User: The target is a four helix bundle protein from Candidatus Falkowbacteria.

Target sequence: MEPFRFLHFKVYQDAKNYFKKILVISERVKSYSFKDQIRRASLSIILNIAEGSSRKSDLEFARFLEISIGSLNEVAACIDIMKELNKINETEYKKFMSEAEELAKQLGGFIKMLRAKKVKC

Starting minibinder sequence: MKYKKVVKRIFKTADASPSFARMLFDAGKAAEEEHHHHHHHHGFSKEEQDFVDKEAKKAEKRMKKKGYISEQAYRFIKSFIYVILAELQ

Here is the predicted structure of the unmutated complex.
Amino acid sequence: MEPFRFLHFKVYQDAKNYFKKILVISERVKSYSFKDQIRRASLSIILNIAEGSSRKSDLEFARFLEISIGSLNEVAACIDIMKELNKINETEYKKFMSEAEELAKQLGGFIKMLRAKKVKC
Amino acid sequence: MKYKKVVKRIFKTADASPSFARMLFDAGKAAEEEHHHHHHHHGFSKEEQDFVDKEAKKAEKRMKKKGYISEQAYRFIKSFIYVILAELQ
């Protein structure tokens, strides 16, 4: 198995770029607890993609990608709350939610591919 | 008032998302451990506190029907609600 093959995944690179943007806007949050939660949830998306890629089983890999989707949902909820708190404007909100939706589509498509290979065997 | 909209939005999201509800509990517990001698409701009016208590009580009833919370769980979620509300200027 190729070491660190997740480095070549588009979804991994996109999740990293999303995380960088989350780090920037999270500085608008004064509360340590809320800021920390946003950052940890966003990093978890990345780490579960990487962890899943090391598994020999496609089923196990898909399971880790599902964990990434869960973390992505947490981030989307945090972005929604930041909008409600007026920490981000409508344009920023739409951008972050659109990127989250795109990541969700990529993760979901990856999961479908992994599961289709198992079924066809 | 803005704080009312924020509180209702948070609990509506928590009702629809188990992962978000878990996040609220974990963040509230972490906030309590960081400031364990201080109440997070300091600096909020009685009216604001009464509203938060009322909405948390409603959310607790819904969460109890799902079988996922104890009374202490709702208290931790309340603590994080005040952390979030402190972000309003």
């Amino acid at each position: 198995m190729e070491p660190f093959r997740f480095l070549h995944f588009k979804v991994y690179q996109d999740a990293k770029n999303y995380f960088k943007k989350i780090l920037v806007i999270s500085e608008r949050v004064k509360s340590y607890s809320f800021k920390d939660q946003i950052r940890r949830a966003s990093l978890s998306i990345i780490l579960n993609i990487a962890e899943g890629s090391s598994r020999k089983s496609d089923l196990e890999f898909a399971r880790f990608l599902e964990i990434s989707i869960g973390s992505l949902n947490e981030v989307a909820a945090c972005i929604d709350i930041m909008k409600e708190l007026n920490k981000i404007n409508e344009t920023e909100y739409k951008k972050f939610m659109s990127e989250a939706e795109e990541l969700a589509k990529q993760l979901g498509g990856f999961i479908k591919m992994l599961r289709a290979k198992k079924v066809k065997c | 008032m803005k704080y009312k909209k924020v509180v209702k939005r948070i609990f509506k999201t928590a009702d629809a998302s188990p992962s978000f509800a878990r996040m609220l509990f974990d963040a509230g517990k972490a906030a309590e451990e960081e400031h364990h001698h201080h109440h997070h409701h300091h600096g909020f009016s009685k009216e604001e506190q009464d509203f938060v208590d009322k909405e948390a009580k409603k959310a607790e009833k819904r969460m109890k029907k799902k079988g996922y919370i104890s009374e202490q769980a709702y208290r931790f979620i309340k603590s994080f609600i005040y952390v979030i509300l402190a972000e309003l200027q």

All structures and binding effects here are computed, not measured.

What does p.Thr13Met + p.Glu87Asp do to the binder?

Advisor: The predicted effect is negative. In the starting template, binder Thr13 rests against target Ala77. Binder Glu87 lies against target Val29, Lys30, Leu85 and Lys87, forms a salt bridge with that Lys87, and hydrogen-bonds to the backbone of Lys30 and Ser31. The variant has no reliable placement on the target. Aspartate may be too short to keep those bonds, but the methionine could also be responsible.

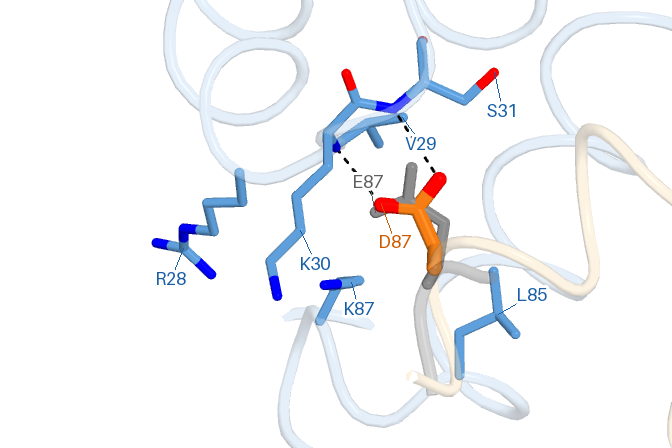
Binder p.Glu87Asp near target Lys30, Ser31 and Lys87, with the old side chain gray, the new one orange and target residues blue. Each close-up shows one of several predicted models, with close polar atoms joined by dashes; a bond that most other predictions lack is treated as absent in the text.

User: What about p.Tyr82His?

Advisor: Computed binding goes down, and the binder's position becomes uncertain. Tyr82, in binder helix 4, has no lasting contact with the target, so the interface does not explain the loss. The template is unchanged.

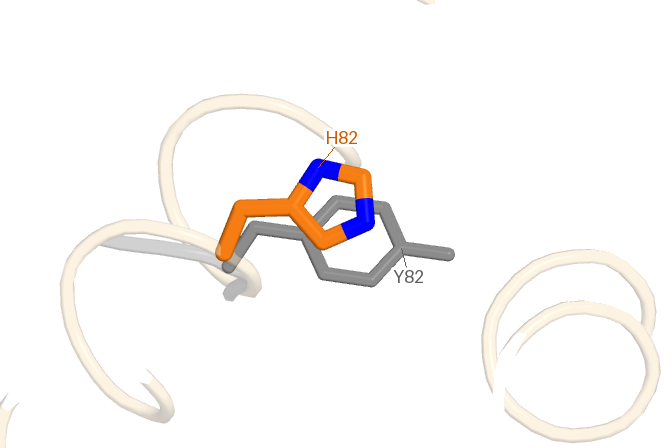
Binder p.Tyr82His, with no target residue close enough to be drawn.

User: How does p.Arg9Ala fare?

Advisor: It is predicted to bind more weakly. Arg9, in binder helix 1, forms a salt bridge with target Asp80 and leans on target Glu84. Alanine has neither the charge nor the reach for this acidic patch, which probably explains why no dependable binding mode emerges.

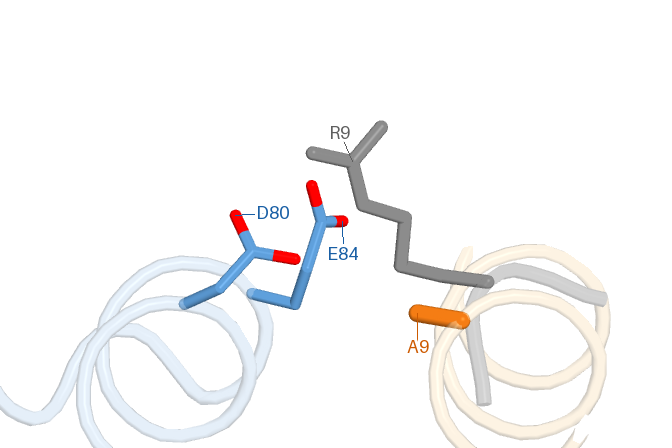
Binder p.Arg9Ala near target Asp80 and Glu84.

User: And p.Lys5Ile + p.Arg9Ala together?

Advisor: The calculation disfavors this too, again leaving the arrangement unresolved. Binder Lys5 only grazes target Glu84, and isoleucine there does not make up for losing Arg9. The pair removes positive charge beside an acidic surface, and neither mutation is kept.

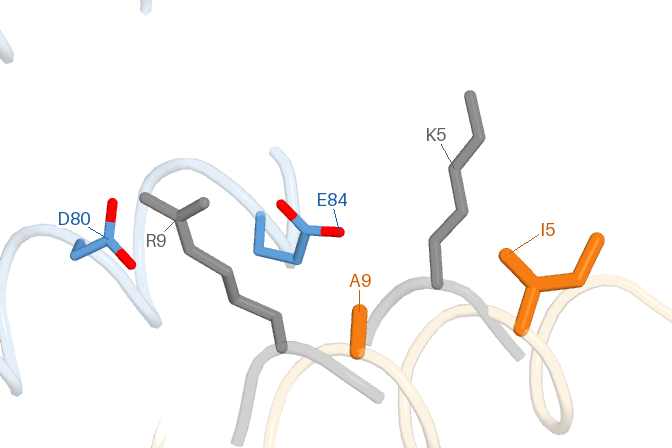
Binder p.Lys5Ile + p.Arg9Ala near target Asp80 and Glu84.

User: What happens with p.His41Tyr?

Advisor: Predicted binding is essentially unchanged. Position 41 lies in a binder loop, where neither histidine nor tyrosine engages the target consistently. The starting design remains the template.

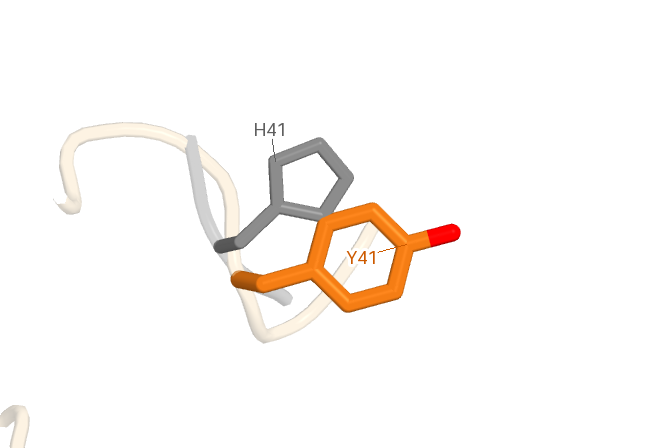
Binder p.His41Tyr, with no target residue within drawing range.

User: What is the effect of p.Glu34Lys + p.Glu87Arg?

Advisor: The pair is expected to hurt badly, and the complex can no longer be modelled with confidence. Binder Glu34 just brushes target Ser33, whereas binder Glu87 holds the target loop around Lys30. Arginine would bring positive charge toward target Lys30 and Lys87 and could not accept the backbone hydrogen bonds. That is a plausible cause, although this step does not separate the two charge reversals.

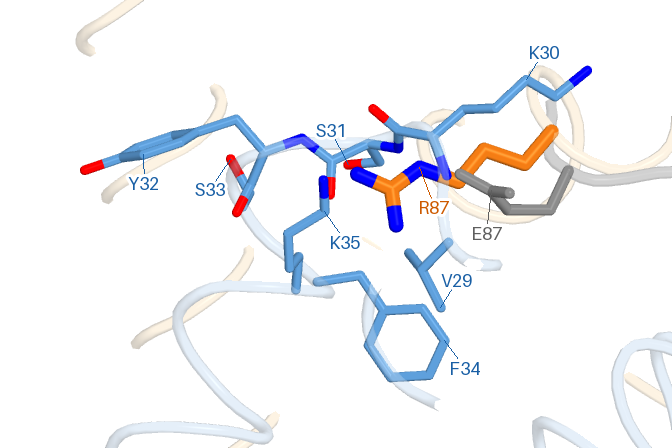
Binder p.Glu87Arg, laid onto the earlier design's pose, near target Val29, Lys30, Ser31 and Tyr32.

User: Where does p.Phe20Tyr + p.Gln89Arg lead?

Advisor: Computed binding goes up sharply, and this becomes the template. Phe20, in binder helix 2, sits against target Ala77. Tyrosine keeps that contact, extends to target Asp80 and Ile81, and hydrogen-bonds to Asp80. Binder Arg89, like the glutamine before it, only skims target Lys30.

Nearby contacts shift as well. Binder Met23 gains target Phe34 and Ala77, and binder Ile10 gains target Glu84. The salt bridge from binder Arg9 to target Asp80 disappears, as do the contacts of binder Val6 with target Leu85 and binder Phe80 with target Ser33. Tyrosine seems the likelier contributor, since its ring suits the nonpolar surface and its hydroxyl suits the neighboring acid, but the two mutations arrive together.

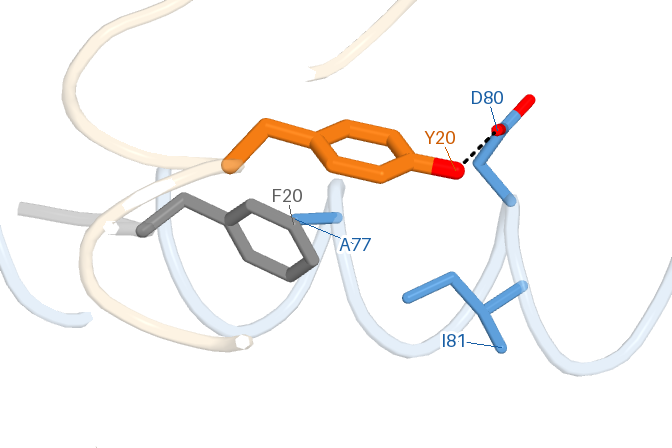
Binder p.Phe20Tyr near target Ala77, Asp80 and Ile81.

User: On that template, what does p.Thr13Asn do?

Advisor: The predicted effect is neutral. Binder Thr13 now makes only glancing contact with target Asp80, and asparagine forms a hydrogen bond to it. The new bond may do little more than repay the cost of displacing water from the two polar groups. Thr13 stays.

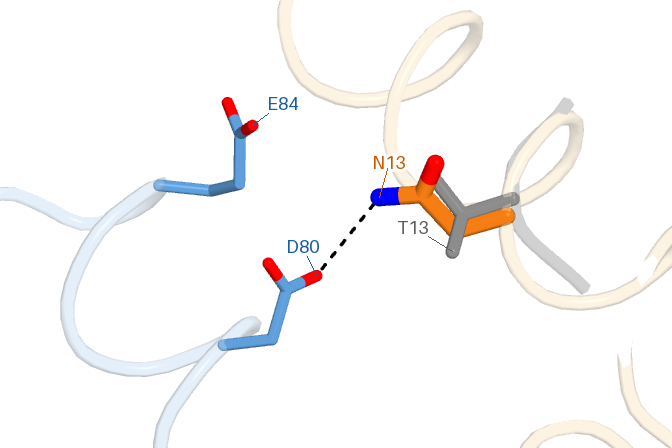
Binder p.Thr13Asn near target Asp80 and Glu84.

User: How about p.Glu34Gln + p.Leu88Gly?

Advisor: This variant is predicted to bind much more weakly. Binder Gln34 brushes target Tyr32 and Ser33, little different from the glutamate's light touch on Ser33. Glycine, however, gives up the contact between binder Leu88 and target Leu85, and binder Met23 comes away from target Phe34 and Gln37. Glycine removes a hydrophobic side chain and tends to loosen helices, so I suspect it more, without being able to clear the glutamine.

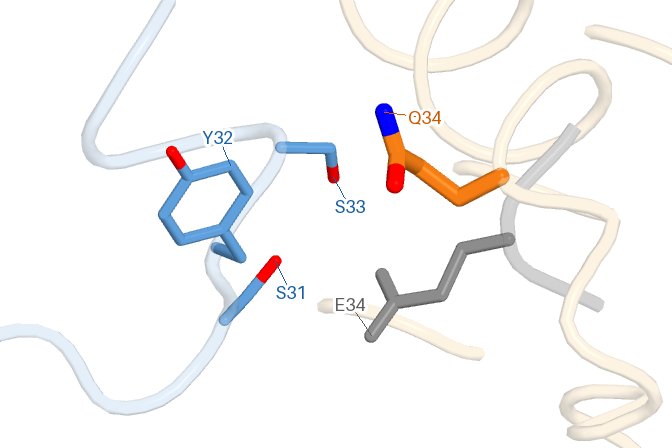
Binder p.Glu34Gln near target Ser31, Tyr32 and Ser33.

User: What does the calculation make of p.Asp26Lys?

Advisor: It favors the mutation, which joins the template. Asp26, in binder helix 2, places a negative charge close to target Glu74. Lysine lies along that glutamate and forms a salt bridge with it. Turning repulsion into attraction likely accounts for the gain, even though binder Met23 loses touch with target Gln37.

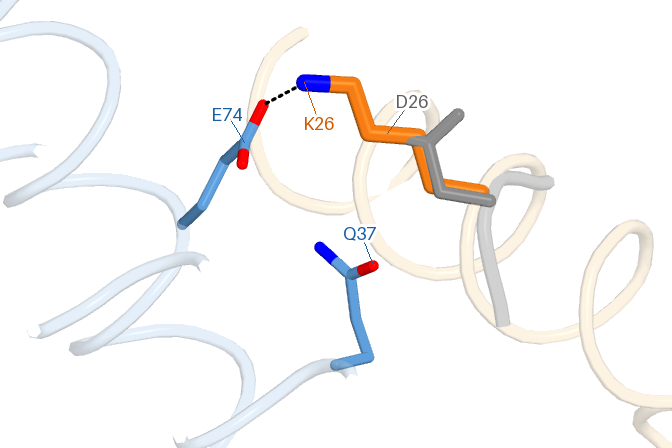
Binder p.Asp26Lys near target Gln37 and Glu74.

User: What follows from p.Tyr20Phe + p.Ala30Tyr?

Advisor: The predicted effect is strongly negative. Binder Phe20 still meets target Ala77 and Ile81 but loses Asp80, hydrogen bond included. Binder Tyr30 presses on target Ser33, which alanine scarcely reaches. Binder Met23 gains a backbone hydrogen bond to target Gln37 but leaves target Phe34, while binder Ile10 and Ser19 part from target Ile81 and Asn73, respectively. The result fits a useful role for the Tyr20 hydroxyl, though bulk at position 30 could also be shifting the binder. Both mutations are dropped.

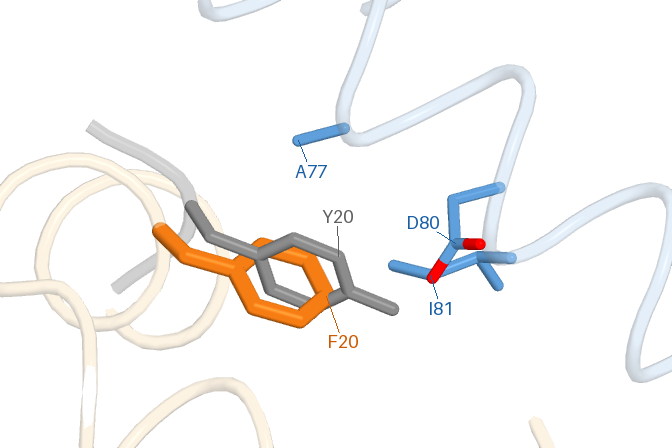
Binder p.Tyr20Phe near target Ala77, Asp80 and Ile81.

User: And p.Ala30Val by itself?

Advisor: Computed binding stays about level. Binder Val30 settles against target Tyr32 and Ser33, where alanine only grazes Ser33, and binder Met23 regains target Gln37. A modestly larger side chain apparently fits, but the added contact brings no predicted advantage, so the template keeps Ala30.

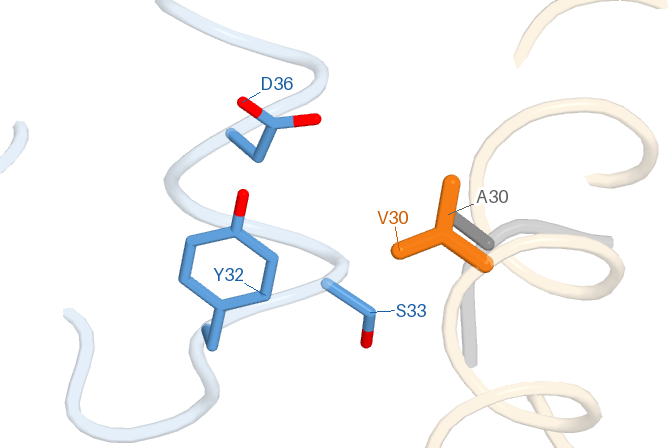
Binder p.Ala30Val near target Tyr32, Ser33 and Asp36.

User: What comes of p.Met63Phe + p.Ile69Met?

Advisor: The calculation is indifferent to the pair. Position 63 is in binder helix 3 and position 69 is in a loop, and neither has a persistent target contact before or after. These hydrophobic swaps appear tolerated but are not carried forward.

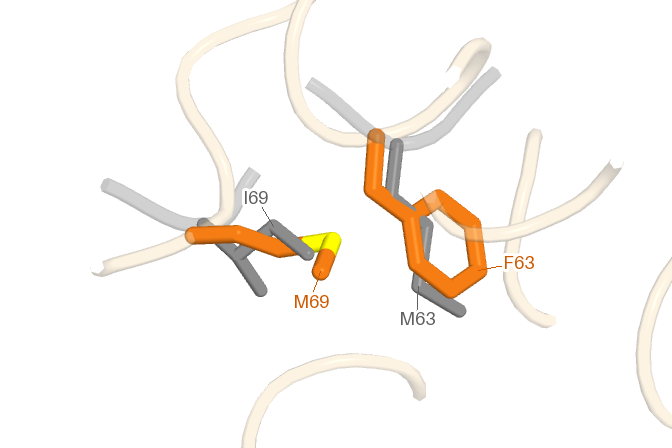
Binder p.Met63Phe + p.Ile69Met, with no target residue near enough to show.

User: How does the binder respond to p.Leu24Tyr + p.Ala30Trp?

Advisor: Computed binding goes down steeply. Binder Tyr24 touches target Ile81 as leucine does, and binder Trp30 makes fuller contact with target Ser33 than alanine. Yet binder Met23 loses target Glu74, and binder Phe80 loses target Phe34. The large rings may wedge helix 2 out of position. Both variants with an aromatic residue at position 30 fare poorly while valine is tolerated, but each carries another mutation, so a size limit remains an inference.

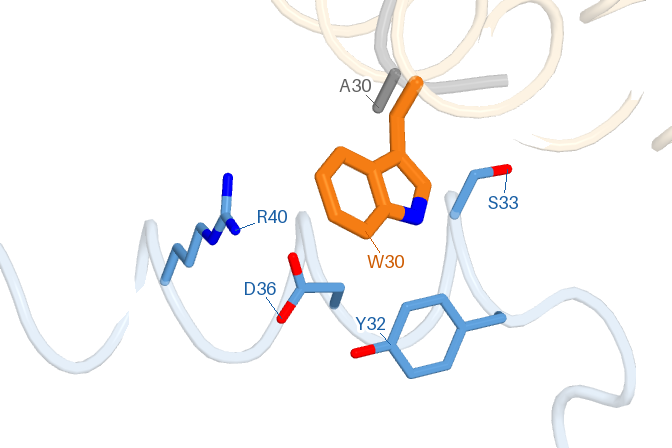
Binder p.Ala30Trp near target Tyr32, Ser33, Asp36 and Arg40.

User: What is predicted for p.Thr13Val + p.Glu87His?

Advisor: The combination is heavily disfavored. Binder Val13 loses threonine's faint contact with target Asp80. Binder His87 still hydrogen-bonds to the backbone of target Lys30 and Ser31 and lies against Val29, Ser31 and Leu85, but the salt bridge to target Lys87 is gone.

Elsewhere, binder Arg9 regains its bridge to target Asp80 and binder Ile84 reaches target Ile81. Against that, binder Arg9 and Ile10 stop packing against target Glu84, and binder Met23 leaves target Phe34. Losing the acid at position 87 is a reasonable explanation, though valine may share the blame. The template stands.

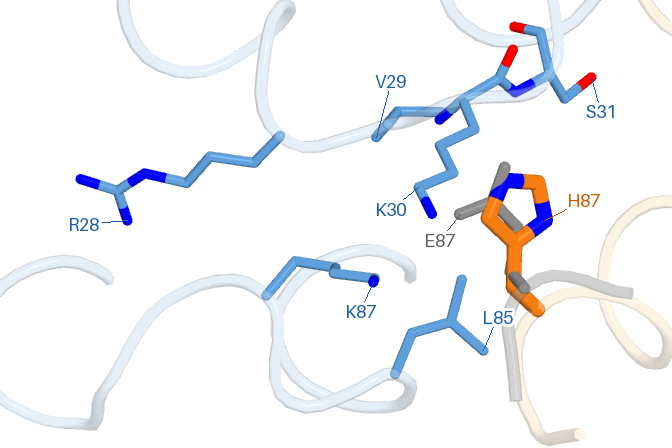
Binder p.Glu87His near target Val29, Lys30, Ser31, Leu85 and Lys87.

User: What about p.Arg9Lys + p.Lys26Asp?

Advisor: These are expected to hurt. In the template, binder Arg9 lies against target Glu84 and forms a salt bridge with it, and lysine preserves both interactions. Binder Asp26 replaces the salt bridge to target Glu74 with a close approach of like charges. Binder Ser19 also loses target Asn73, while binder Met23 picks up target Gln37. Position 26 probably drives the decline, since the opposite mutation is favored on its own.

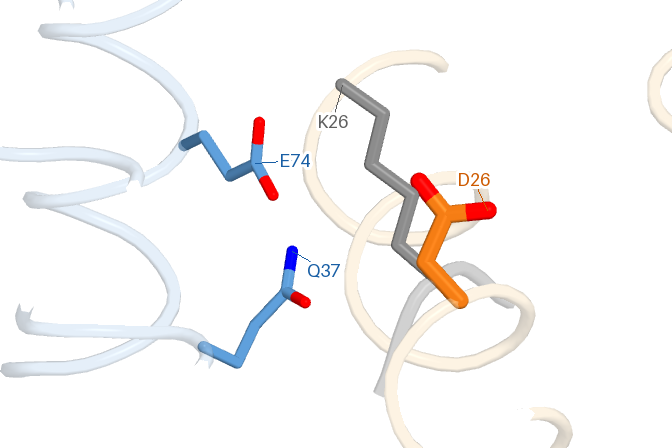
Binder p.Lys26Asp near target Gln37 and Glu74.

User: What does p.Asp15Ala + p.Leu85Ile do?

Advisor: The variant is predicted to bind more tightly and becomes the template. Position 15 is in binder helix 1 and position 85 in binder helix 4, and neither holds a steady target contact with the old or new residue. The contacts therefore offer no explanation. Alanine generally suits a helix better than aspartate, so a steadier fold is possible, but neither mutation can be credited alone.

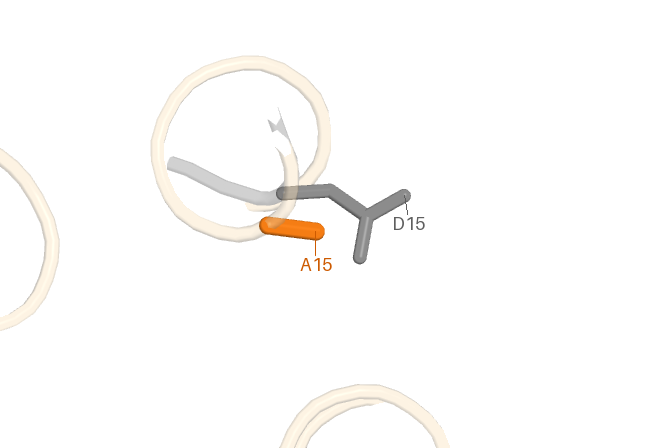
Binder p.Asp15Ala, with no target residue close enough to appear.

User: How does p.Ile10Glu turn out?

Advisor: The predicted effect is severely negative, with no trustworthy placement of the binder. Ile10, in binder helix 1, nestles against target Ile81 and Glu84. Glutamate would put a charge against the nonpolar Ile81 and near the acidic Asp80 and Glu84, likely combining poor packing with repulsion. Ile10 is retained.

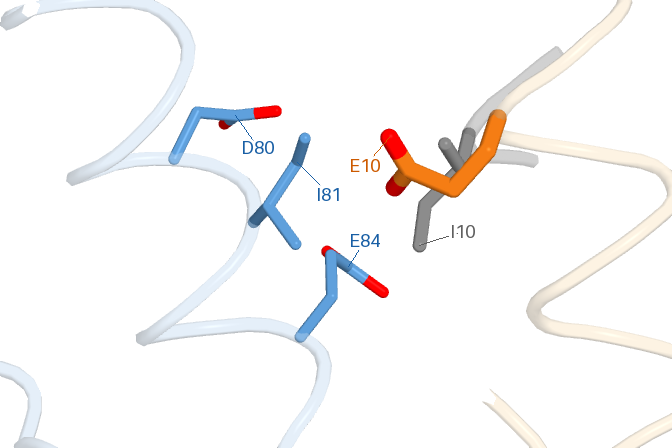
Binder p.Ile10Glu near target Asp80, Ile81 and Glu84.

User: Which design is best overall, and what does this target want from a binder?

Advisor: The best carries p.Asp15Ala + p.Phe20Tyr + p.Asp26Lys + p.Leu85Ile + p.Gln89Arg. It is predicted to bind far more tightly than the starting design, with a confidently modelled interface.

Final sequence: MKYKKVVKRIFKTAAASPSYARMLFKAGKAAEEEHHHHHHHHGFSKEEQDFVDKEAKKAEKRMKKKGYISEQAYRFIKSFIYVIIAELR

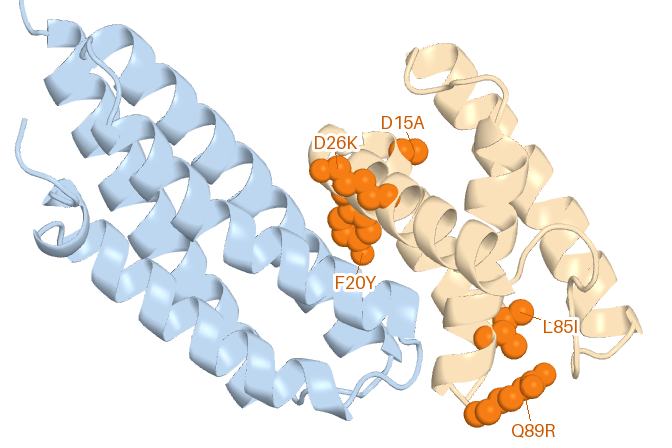
The whole final complex, with the target pale blue, the binder pale orange and side chains that differ from the start as orange spheres.

The predictions favor a hydrophobic center on binder helices 1, 2 and 4. Binder Ile10, Met23, Leu24 and Phe80 gather around target Ile81, with Met23 and Phe80 also covering target Phe34, while binder Ile84 and Leu88 rest on target Leu85. Tyrosine appears well suited to binder position 20, joining this packing while hydrogen-bonding to target Asp80.

Around that center, the calculation favors complementary charges. Binder Arg9 pairs with target Glu84, and binder Arg22 and Lys26 with target Glu74. Glutamate is the preferred residue at binder position 87, where it reaches both target Lys87 and the backbone of target Lys30 and Ser31. Every variant replacing it fares worse, though always alongside another mutation.

The predictions argue against acids at binder positions 10 and 26, alanine at 9 and histidine at 82. Less certainly, they discourage glycine at 88 and large rings at 30, where a small side chain such as alanine or valine is enough.